The starting design is a 72-residue helical minibinder that lays its first two helices across a β-sheet of the target, DNA mismatch repair protein MutT from Alphaproteobacteria.

Target sequence: MALNQGVDFIGVGSSLAILQNQKLLLYKRLKPLEAGFWSIVGGKVDHMEPAPSAARREAEEETGLKIGKVDFLTALERIHTSAKEHWILMIYKTTDFAGEPTLAEPDKLSDFGWFSLDDLPNPLSDVTKAILPFLR

Starting design: MSVVERIMRFMKIIDRDSGDDMTLEELENAAESVRMAYKDVKLTPEDKEELRRSAAATGSEKVETMLDFALA

This is the structural model for those sequences.
Amino acid sequence: MALNQGVDFIGVGSSLAILQNQKLLLYKRLKPLEAGFWSIVGGKVDHMEPAPSAARREAEEETGLKIGKVDFLTALERIHTSAKEHWILMIYKTTDFAGEPTLAEPDKLSDFGWFSLDDLPNPLSDVTKAILPFLR
Amino acid sequence: MSVVERIMRFMKIIDRDSGDDMTLEELENAAESVRMAYKDVKLTPEDKEELRRSAAATGSEKVETMLDFALA
Repeated sequence: MALNQGVDFIGVGSSLAILQNQKLLLYKRLKPLEAGFWSIVGGKVDHMEPAPSAARREAEEETGLKIGKVDFLTALERIHTSAKEHWILMIYKTTDFAGEPTLAEPDKLSDFGWFSLDDLPNPLSDVTKAILPFLR
Repeated sequence: MSVVERIMRFMKIIDRDSGDDMTLEELENAAESVRMAYKDVKLTPEDKEELRRSAAATGSEKVETMLDFALA
């Protein structure tokens, strides 16, 4: 029987807040959960993969950017009792990247943009709302 | 799992996955992450003592500092 991360054991996710000129890069999600929500990029940490490496990898896959140094921003614990899921979410930030963002995974993400922290789109994903206090 | 065990696991994951060096700002953010994650949990004096002993047992200055900031 295959074990499912976050369901059969505590999962680790990793996300990256990409900042330029005081704006945050956000992508609009297509898939559950949170379809239609604007979020920072990220995904599951693979087996044997360091969380900062996962943040960089997922960001490169989703945006097409080349990501350099990432710095720890915050962490979250999320327990969804009805879904029987338990996650630790490691969140990093960066201004160290090259290239221009694209819709590199159009089956997962529908749109993107650079948004001022004072003029964010709606609705925002849970992780994106949670990190805003740390981006001031 | 006890509240102490949950908090220690959260801090150990942060320690493992935050890299070798954390700046003071990053440590303060880590401590705030702990405070926010467990803001509705009431810690007894015995819980705090157990947390301090457990943090010291890790041998990690990051874990001990993170806990000190979170309990301040």

On binder helix 1, F10 rests against target A75, L76, E77 and I88, R6 forms a salt bridge with target E77, and D17 sits by target A51, M90 and Y92. Target F72 is surrounded by binder I14, S18, M22, E26 and A30, while binder N29, E32 and M36, on helix 2, meet target F134.

All structures and changes in binding here are predictions, not measurements. Every replacement is in the binder, and each variant is compared with the parent, meaning the best design so far.

## Variant 1: positions 12 and 56

K12→I + A56→E ranks better and becomes the parent. Neither position, on helices 1 and 3 respectively, holds a steady contact with the target before or after, and binder S33 loses its packing against target A75. The contacts don't explain the gain.

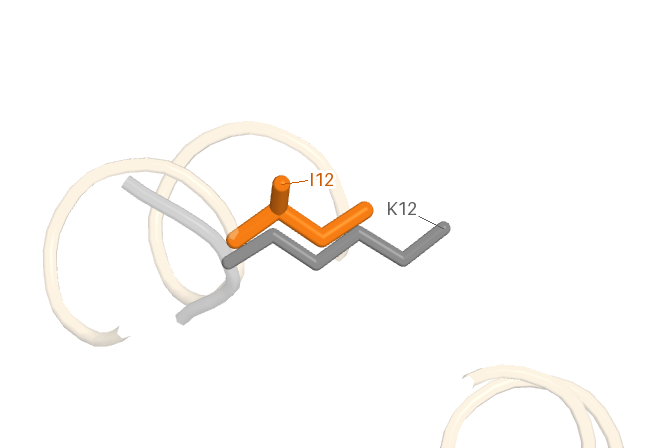
Binder K12→I, with the old side chain gray and the new one orange; target residues, blue in these close-ups, are too distant to appear. Throughout, dashed lines are the polar contacts of just the one model drawn; only those that persist from model to model count as bonds in the text.

## Variant 2: positions 9 and 29

R9→P + N29→V ranks far worse. In the parent, R9 leans on target I10, and N29 touches target F134 and hydrogen-bonds to the target's L73 backbone. The variant cannot be placed reliably. Proline may disrupt helix 1, and valine's side chain cannot make that hydrogen bond, so either could be responsible.

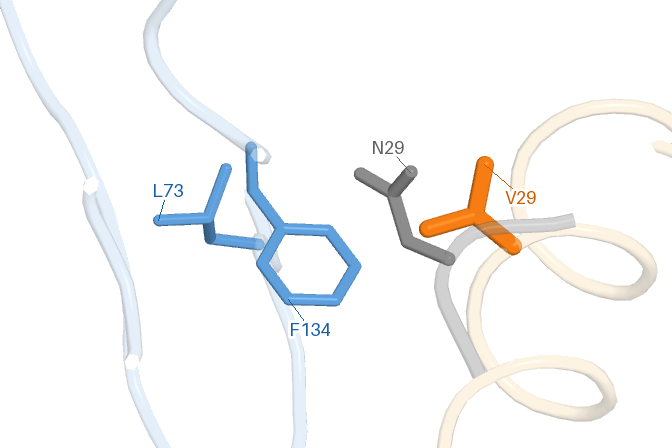
Binder N29→V beside target L73 and F134.

## Variant 3: positions 14, 22 and 30

I14→G + M22→G + A30→W comes out far behind in the prediction. All three original residues contact target F72, and I14 also reaches target A75. No dependable pose emerges. The glycines probably strip hydrophobic cover from the ring, while tryptophan may be too large for alanine's space.

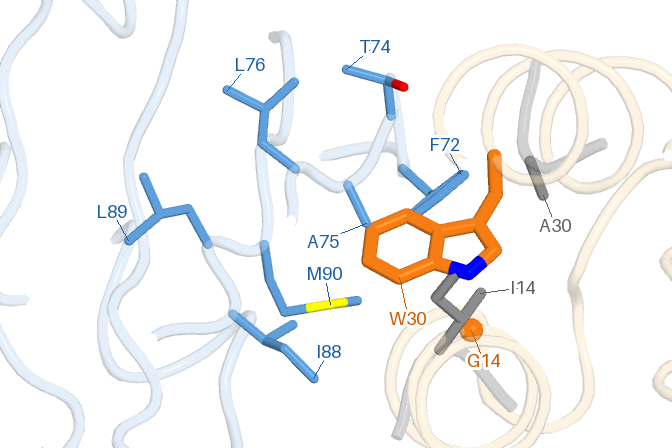
Binder I14→G and A30→W laid onto the parent's pose, near target residues including F72, A75 and M90.

## Variant 4: positions 10, 18 and 26

With F10→I + S18→N + E26→D, the design ranks much worse. The parent's F10 spans target A75, L76, E77 and I88, while its S18 and E26 flank target F72. Losing the broad aromatic ring is a plausible cause, but the variant's placement is uncertain and the replacements cannot be separated.

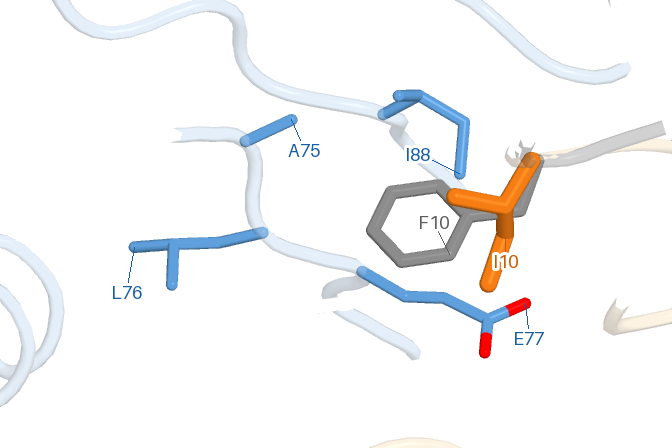
Binder F10→I with target A75, L76, E77 and I88.

## Variant 5: positions 6, 29 and 37

R6→N + N29→D + A37→D falls far behind the parent. Binder R6 had paired with target E77, which binder A37 only grazed, and binder N29 had bonded to the target's L73 backbone. Without a trustworthy pose, the likely reading is electrostatic: a positive charge disappears and two carboxylates arrive, one close to target E77.

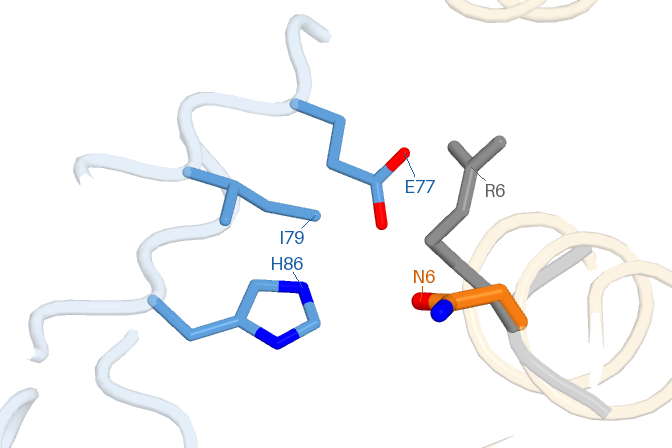
Binder R6→N superimposed on the parent's pose, with target E77, I79 and H86.

## Variant 6: positions 6 and 17

R6→N + D17→E ranks far worse. Binder N6 makes no steady contact, so the salt bridge to target E77 is gone. Binder E17 trades target A51 for V12 and M90, keeping the backbone hydrogen bond with target Y92. Elsewhere, binder Y38 gains a hydrogen bond to target E77, and binder S18 leaves target F72. The new contacts apparently do not make up for the losses.

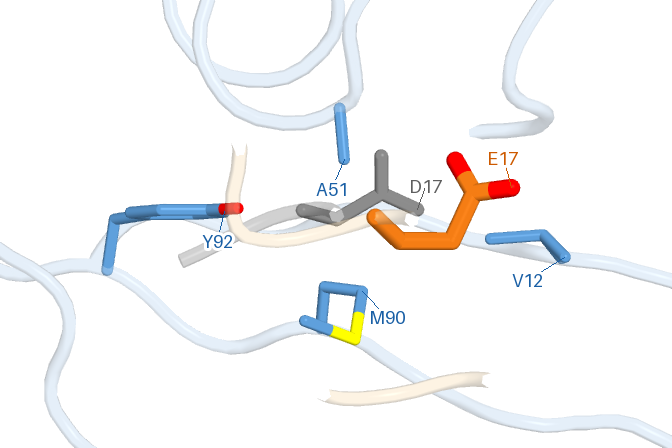
Binder D17→E among target V12, A51, M90 and Y92.

## Variant 7: positions 6 and 37

The prediction puts R6→Q + A37→I far behind. Both positions lie by target E77 in the parent, and the variant finds no convincing placement. Glutamine can donate hydrogen bonds but lacks arginine's charge, which may be what matters here, although the added bulk of isoleucine could also contribute.

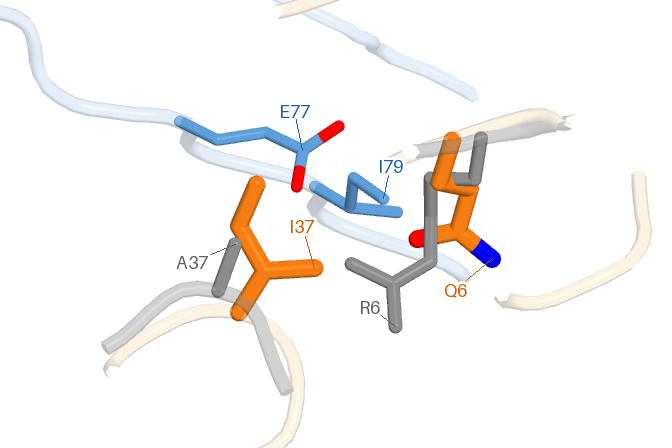
Binder R6→Q and A37→I overlaid on the parent's pose, beside target E77 and I79.

## Variant 8: positions 17, 26 and 30

D17→A + E26→V + A30→F ranks much worse. In the parent, D17 meets target A51 and Y92, while binder E26 and A30 lie against target F72. The variant's pose is unresolved. As with tryptophan earlier, a large ring at binder position 30 may crowd target F72, even though the chemistry is suitably hydrophobic.

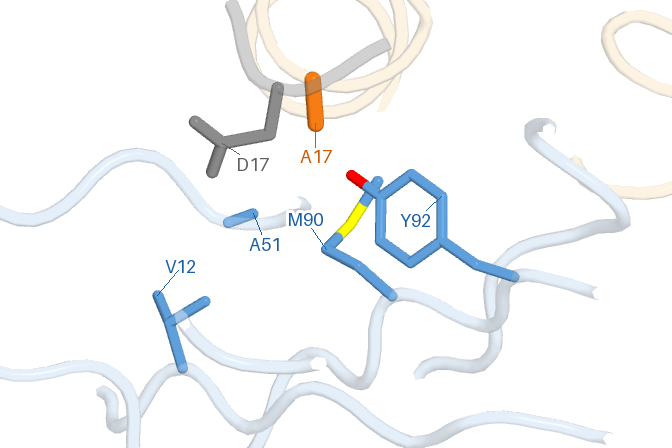
Binder D17→A with target V12, A51, M90 and Y92.

## Variant 9: positions 6, 10 and 25

R6→Q + F10→M + E25→D comes out far behind, with no reliable docked structure. Binder E25 had no steady contact, so suspicion falls on the other two replacements. One removes the charge facing target E77, and the other puts a flexible chain where a flat ring covered target A75, L76, E77 and I88.

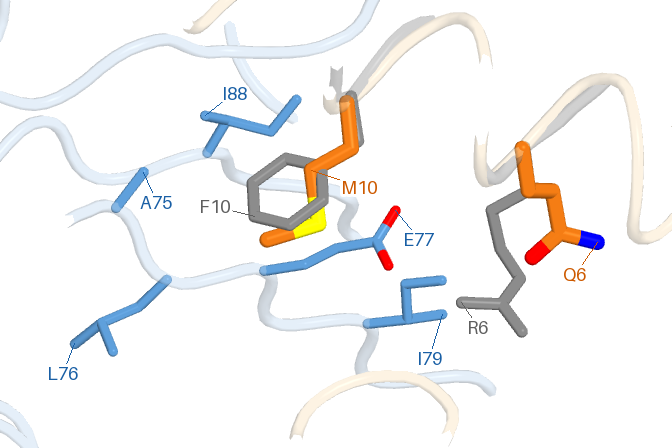
Binder F10→M and R6→Q laid onto the parent's pose, with target A75, L76, E77, I79 and I88.

## Variant 10: positions 17 and 18

D17→F + S18→I ranks worse. Binder F17 keeps the contacts with target A51 and Y92 and adds target V12 and M90, while binder I18 stays against target F72. Binder I13, E26 and S33 also gain contacts, but I14 and M22 lose target F72, and binder R6 stops packing against target E77. Bulkier residues here may improve local packing at their neighbours' expense.

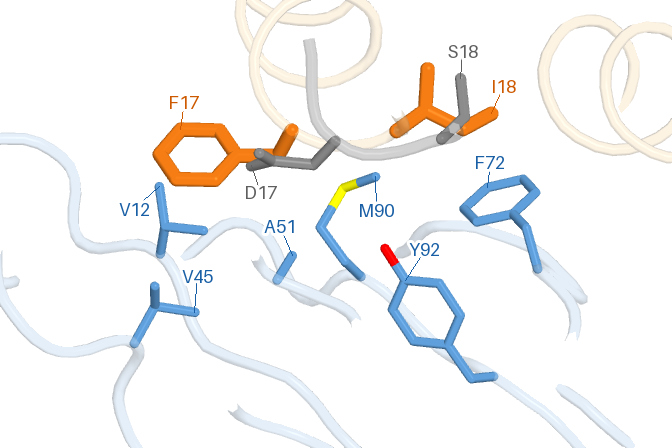
Binder D17→F and S18→I among target V12, V45, A51, F72, M90 and Y92.

## Variant 11: positions 9, 22 and 37

R9→E + M22→A + A37→I comes out behind. Binder E9 still touches target I10, and binder I37 now packs against target E77, but the loop's A22 no longer reaches target F72. Binder M1, I13 and N29 gain contacts and E26 is no longer close to the like-charged target D71, while binder R6 loses its packing on target E77. Reduced cover for target F72, or the charge reversal, could outweigh the gains.

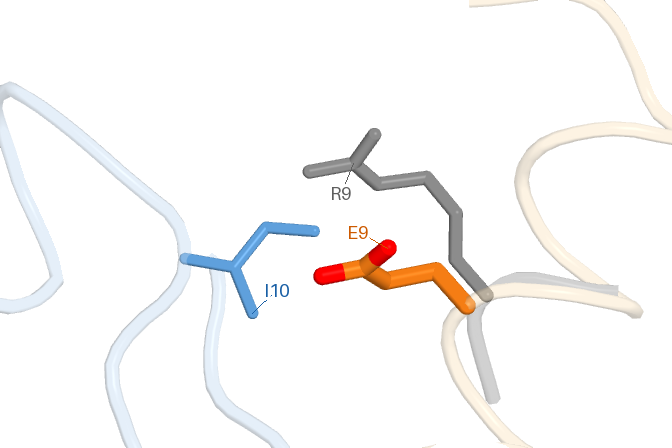
Binder R9→E next to target I10.

## Variant 12: positions 9, 10 and 14

R9→V + F10→L + I14→K ranks far below the parent. These helix 1 positions had covered a stretch including target I10, I88, A75 and F72, and the variant has no credible pose. Lysine would bring a charge into a hydrophobic contact, and leucine may fill phenylalanine's place poorly.

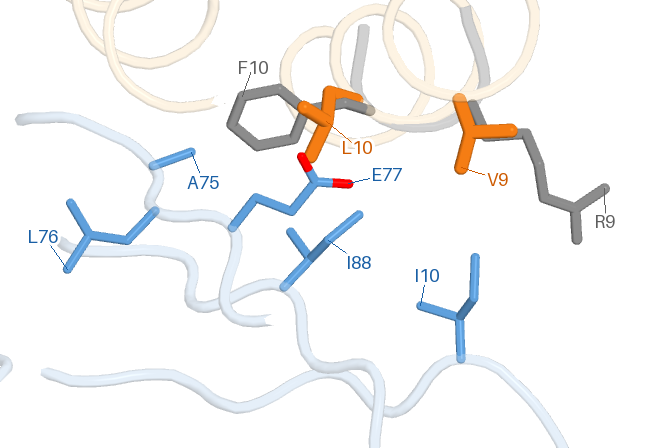
Binder F10→L and R9→V superimposed on the parent's pose, with target I10, A75, L76, E77 and I88.

## Variant 13: positions 14, 29 and 33

For I14→N + N29→Y + S33→K, the ranking is far worse and the placement uncertain. Asparagine makes the binder's contact with target F72 and A75 polar. Tyrosine probably cannot reproduce binder N29's bond to the target's L73 backbone, and lysine may not fit where serine just brushed target T74 and A75.

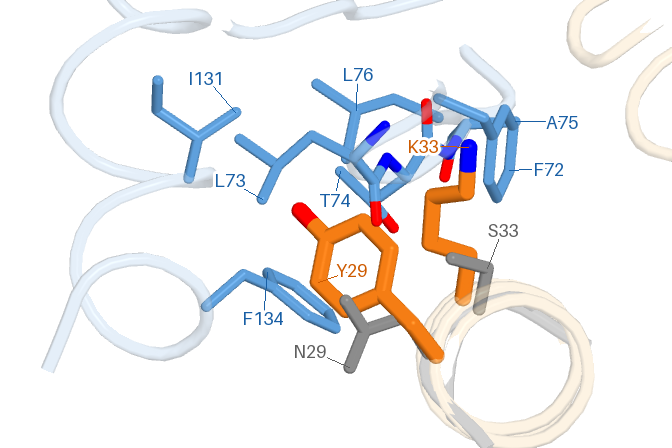
Binder N29→Y and S33→K overlaid on the parent's pose, near target residues including L73, T74, A75 and F134.

## Variant 14: positions 6, 18 and 22

R6→D + S18→N + M22→L lands far behind in the prediction. The parent's S18 and M22 both contact target F72, but with no reliable pose, the fit of their replacements is unknown. The clearest suspect is aspartate at binder position 6, which could turn attraction to target E77 into repulsion.

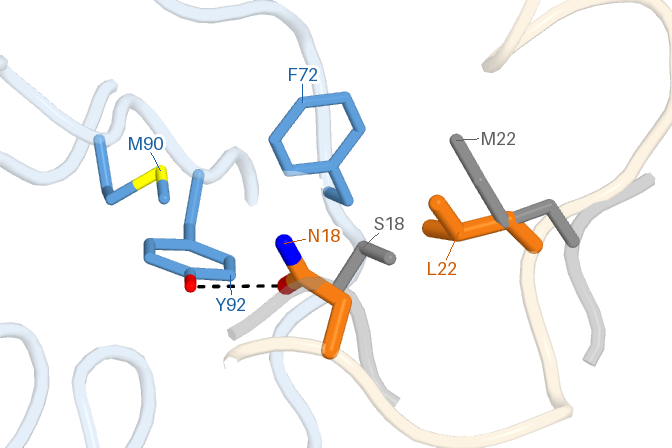
Binder S18→N and M22→L with target F72, M90 and Y92.

## Variant 15: positions 9 and 37

R9→L + A37→V ranks much worse. Binder R9 had rested on target I10, and binder A37 had hardly reached target E77, yet the variant cannot be docked with confidence. Those modest contacts don't explain so large a drop, though lost positive charge and valine's weak helix preference may contribute.

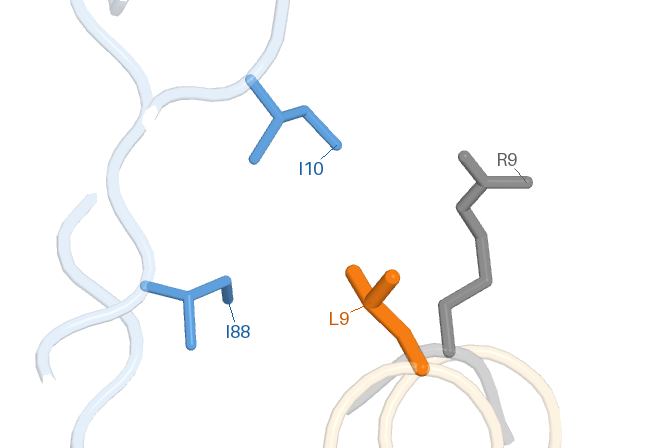
Binder R9→L beside target I10 and I88.

## Variant 16: positions 17, 18 and 37

D17→M + S18→N + A37→N comes out far ahead and becomes the parent. Where D17 met target A51 and Y92, binder M17 packs against target V12 and V45 and forms a backbone-to-backbone hydrogen bond with target A51. Binder N18 keeps target F72 and adds packing and a hydrogen bond with target Y92. Binder N37 goes beyond alanine's glancing contact, bonding to the backbone of target A75 and E77 and touching target L76.

Elsewhere, binder R9 gains a salt bridge to target E77, though binder R6 loses its packing there. Binder E26 bonds to the target's F72 backbone, and binder S33 regains target A75. The gain plausibly comes from matching a flexible hydrophobe to a nonpolar patch and amides to nearby polar groups, but no replacement can be credited alone.

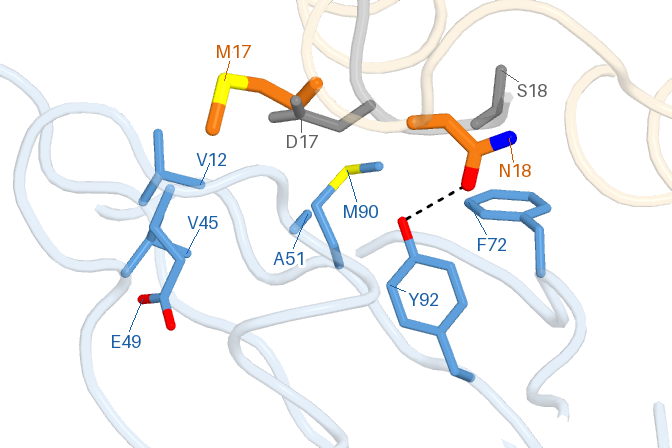
Binder D17→M and S18→N among target V12, V45, E49, A51, F72, M90 and Y92.

## Variant 17: positions 36 and 45

M36→H + P45→E ranks worse than the new parent. Binder M36 had packed against target P133 and F134, whereas histidine makes no steady contact. Binder position 45, on helix 3, has none in either form, so the lost hydrophobic packing is the likelier cause.

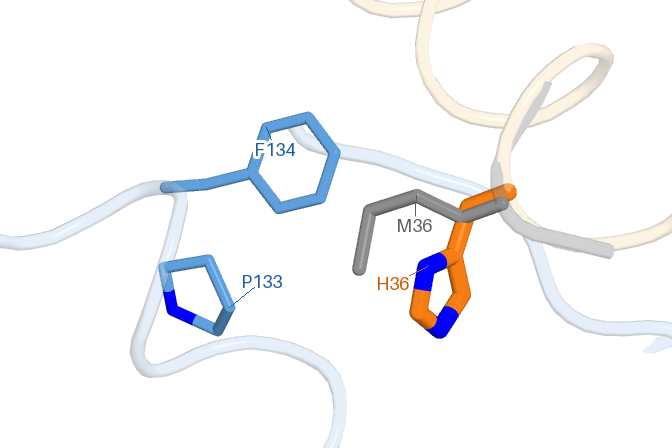
Binder M36→H beside target P133 and F134.

## What this target wants

The best design is variant 16, carrying K12→I + D17→M + S18→N + A37→N + A56→E. It ranks far better than the start, and its interface is predicted with confidence.

Final design: MSVVERIMRFMIIIDRMNGDDMTLEELENAAESVRMNYKDVKLTPEDKEELRRSAEATGSEKVETMLDFALA

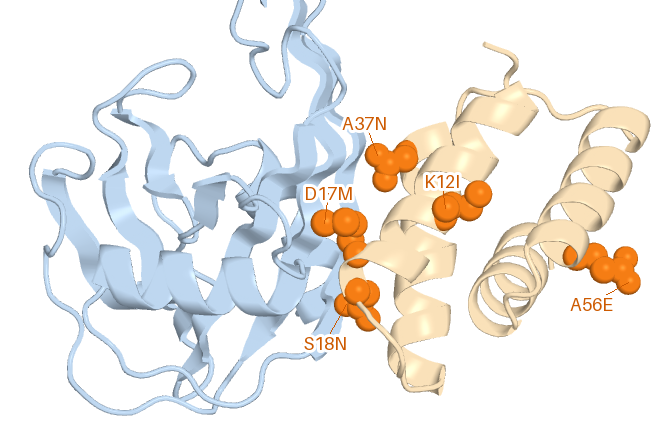
The final complex, with the target pale blue, the binder pale orange and side chains that differ from the start as orange spheres.

The predictions favor a hydrophobic centre on the binder: aromatic F10 and aliphatic I13 and I14 over the sheet, with M22 and a small A30 around target F72. At the edges they favor methionines, binder M17 against target V12 and V45, and binder M36 against target P133 and F134.

They also favor specific polar partners. Binder R6 and R9 pair with target E77, supported by a hydrogen bond from binder Y38, while binder N18 and N37 bond to target Y92 and the strand backbone respectively. N18 also appears in two variants that rank far worse, so a poor combination does not rule out each of its parts.

The changes to avoid in the binder are removing either arginine, replacing F10 or N29, putting glycine or polar residues at position 14, and placing a large ring at position 30. Every variant containing one of these ranks worse, but replacements always come in groups, so these preferences remain inferences.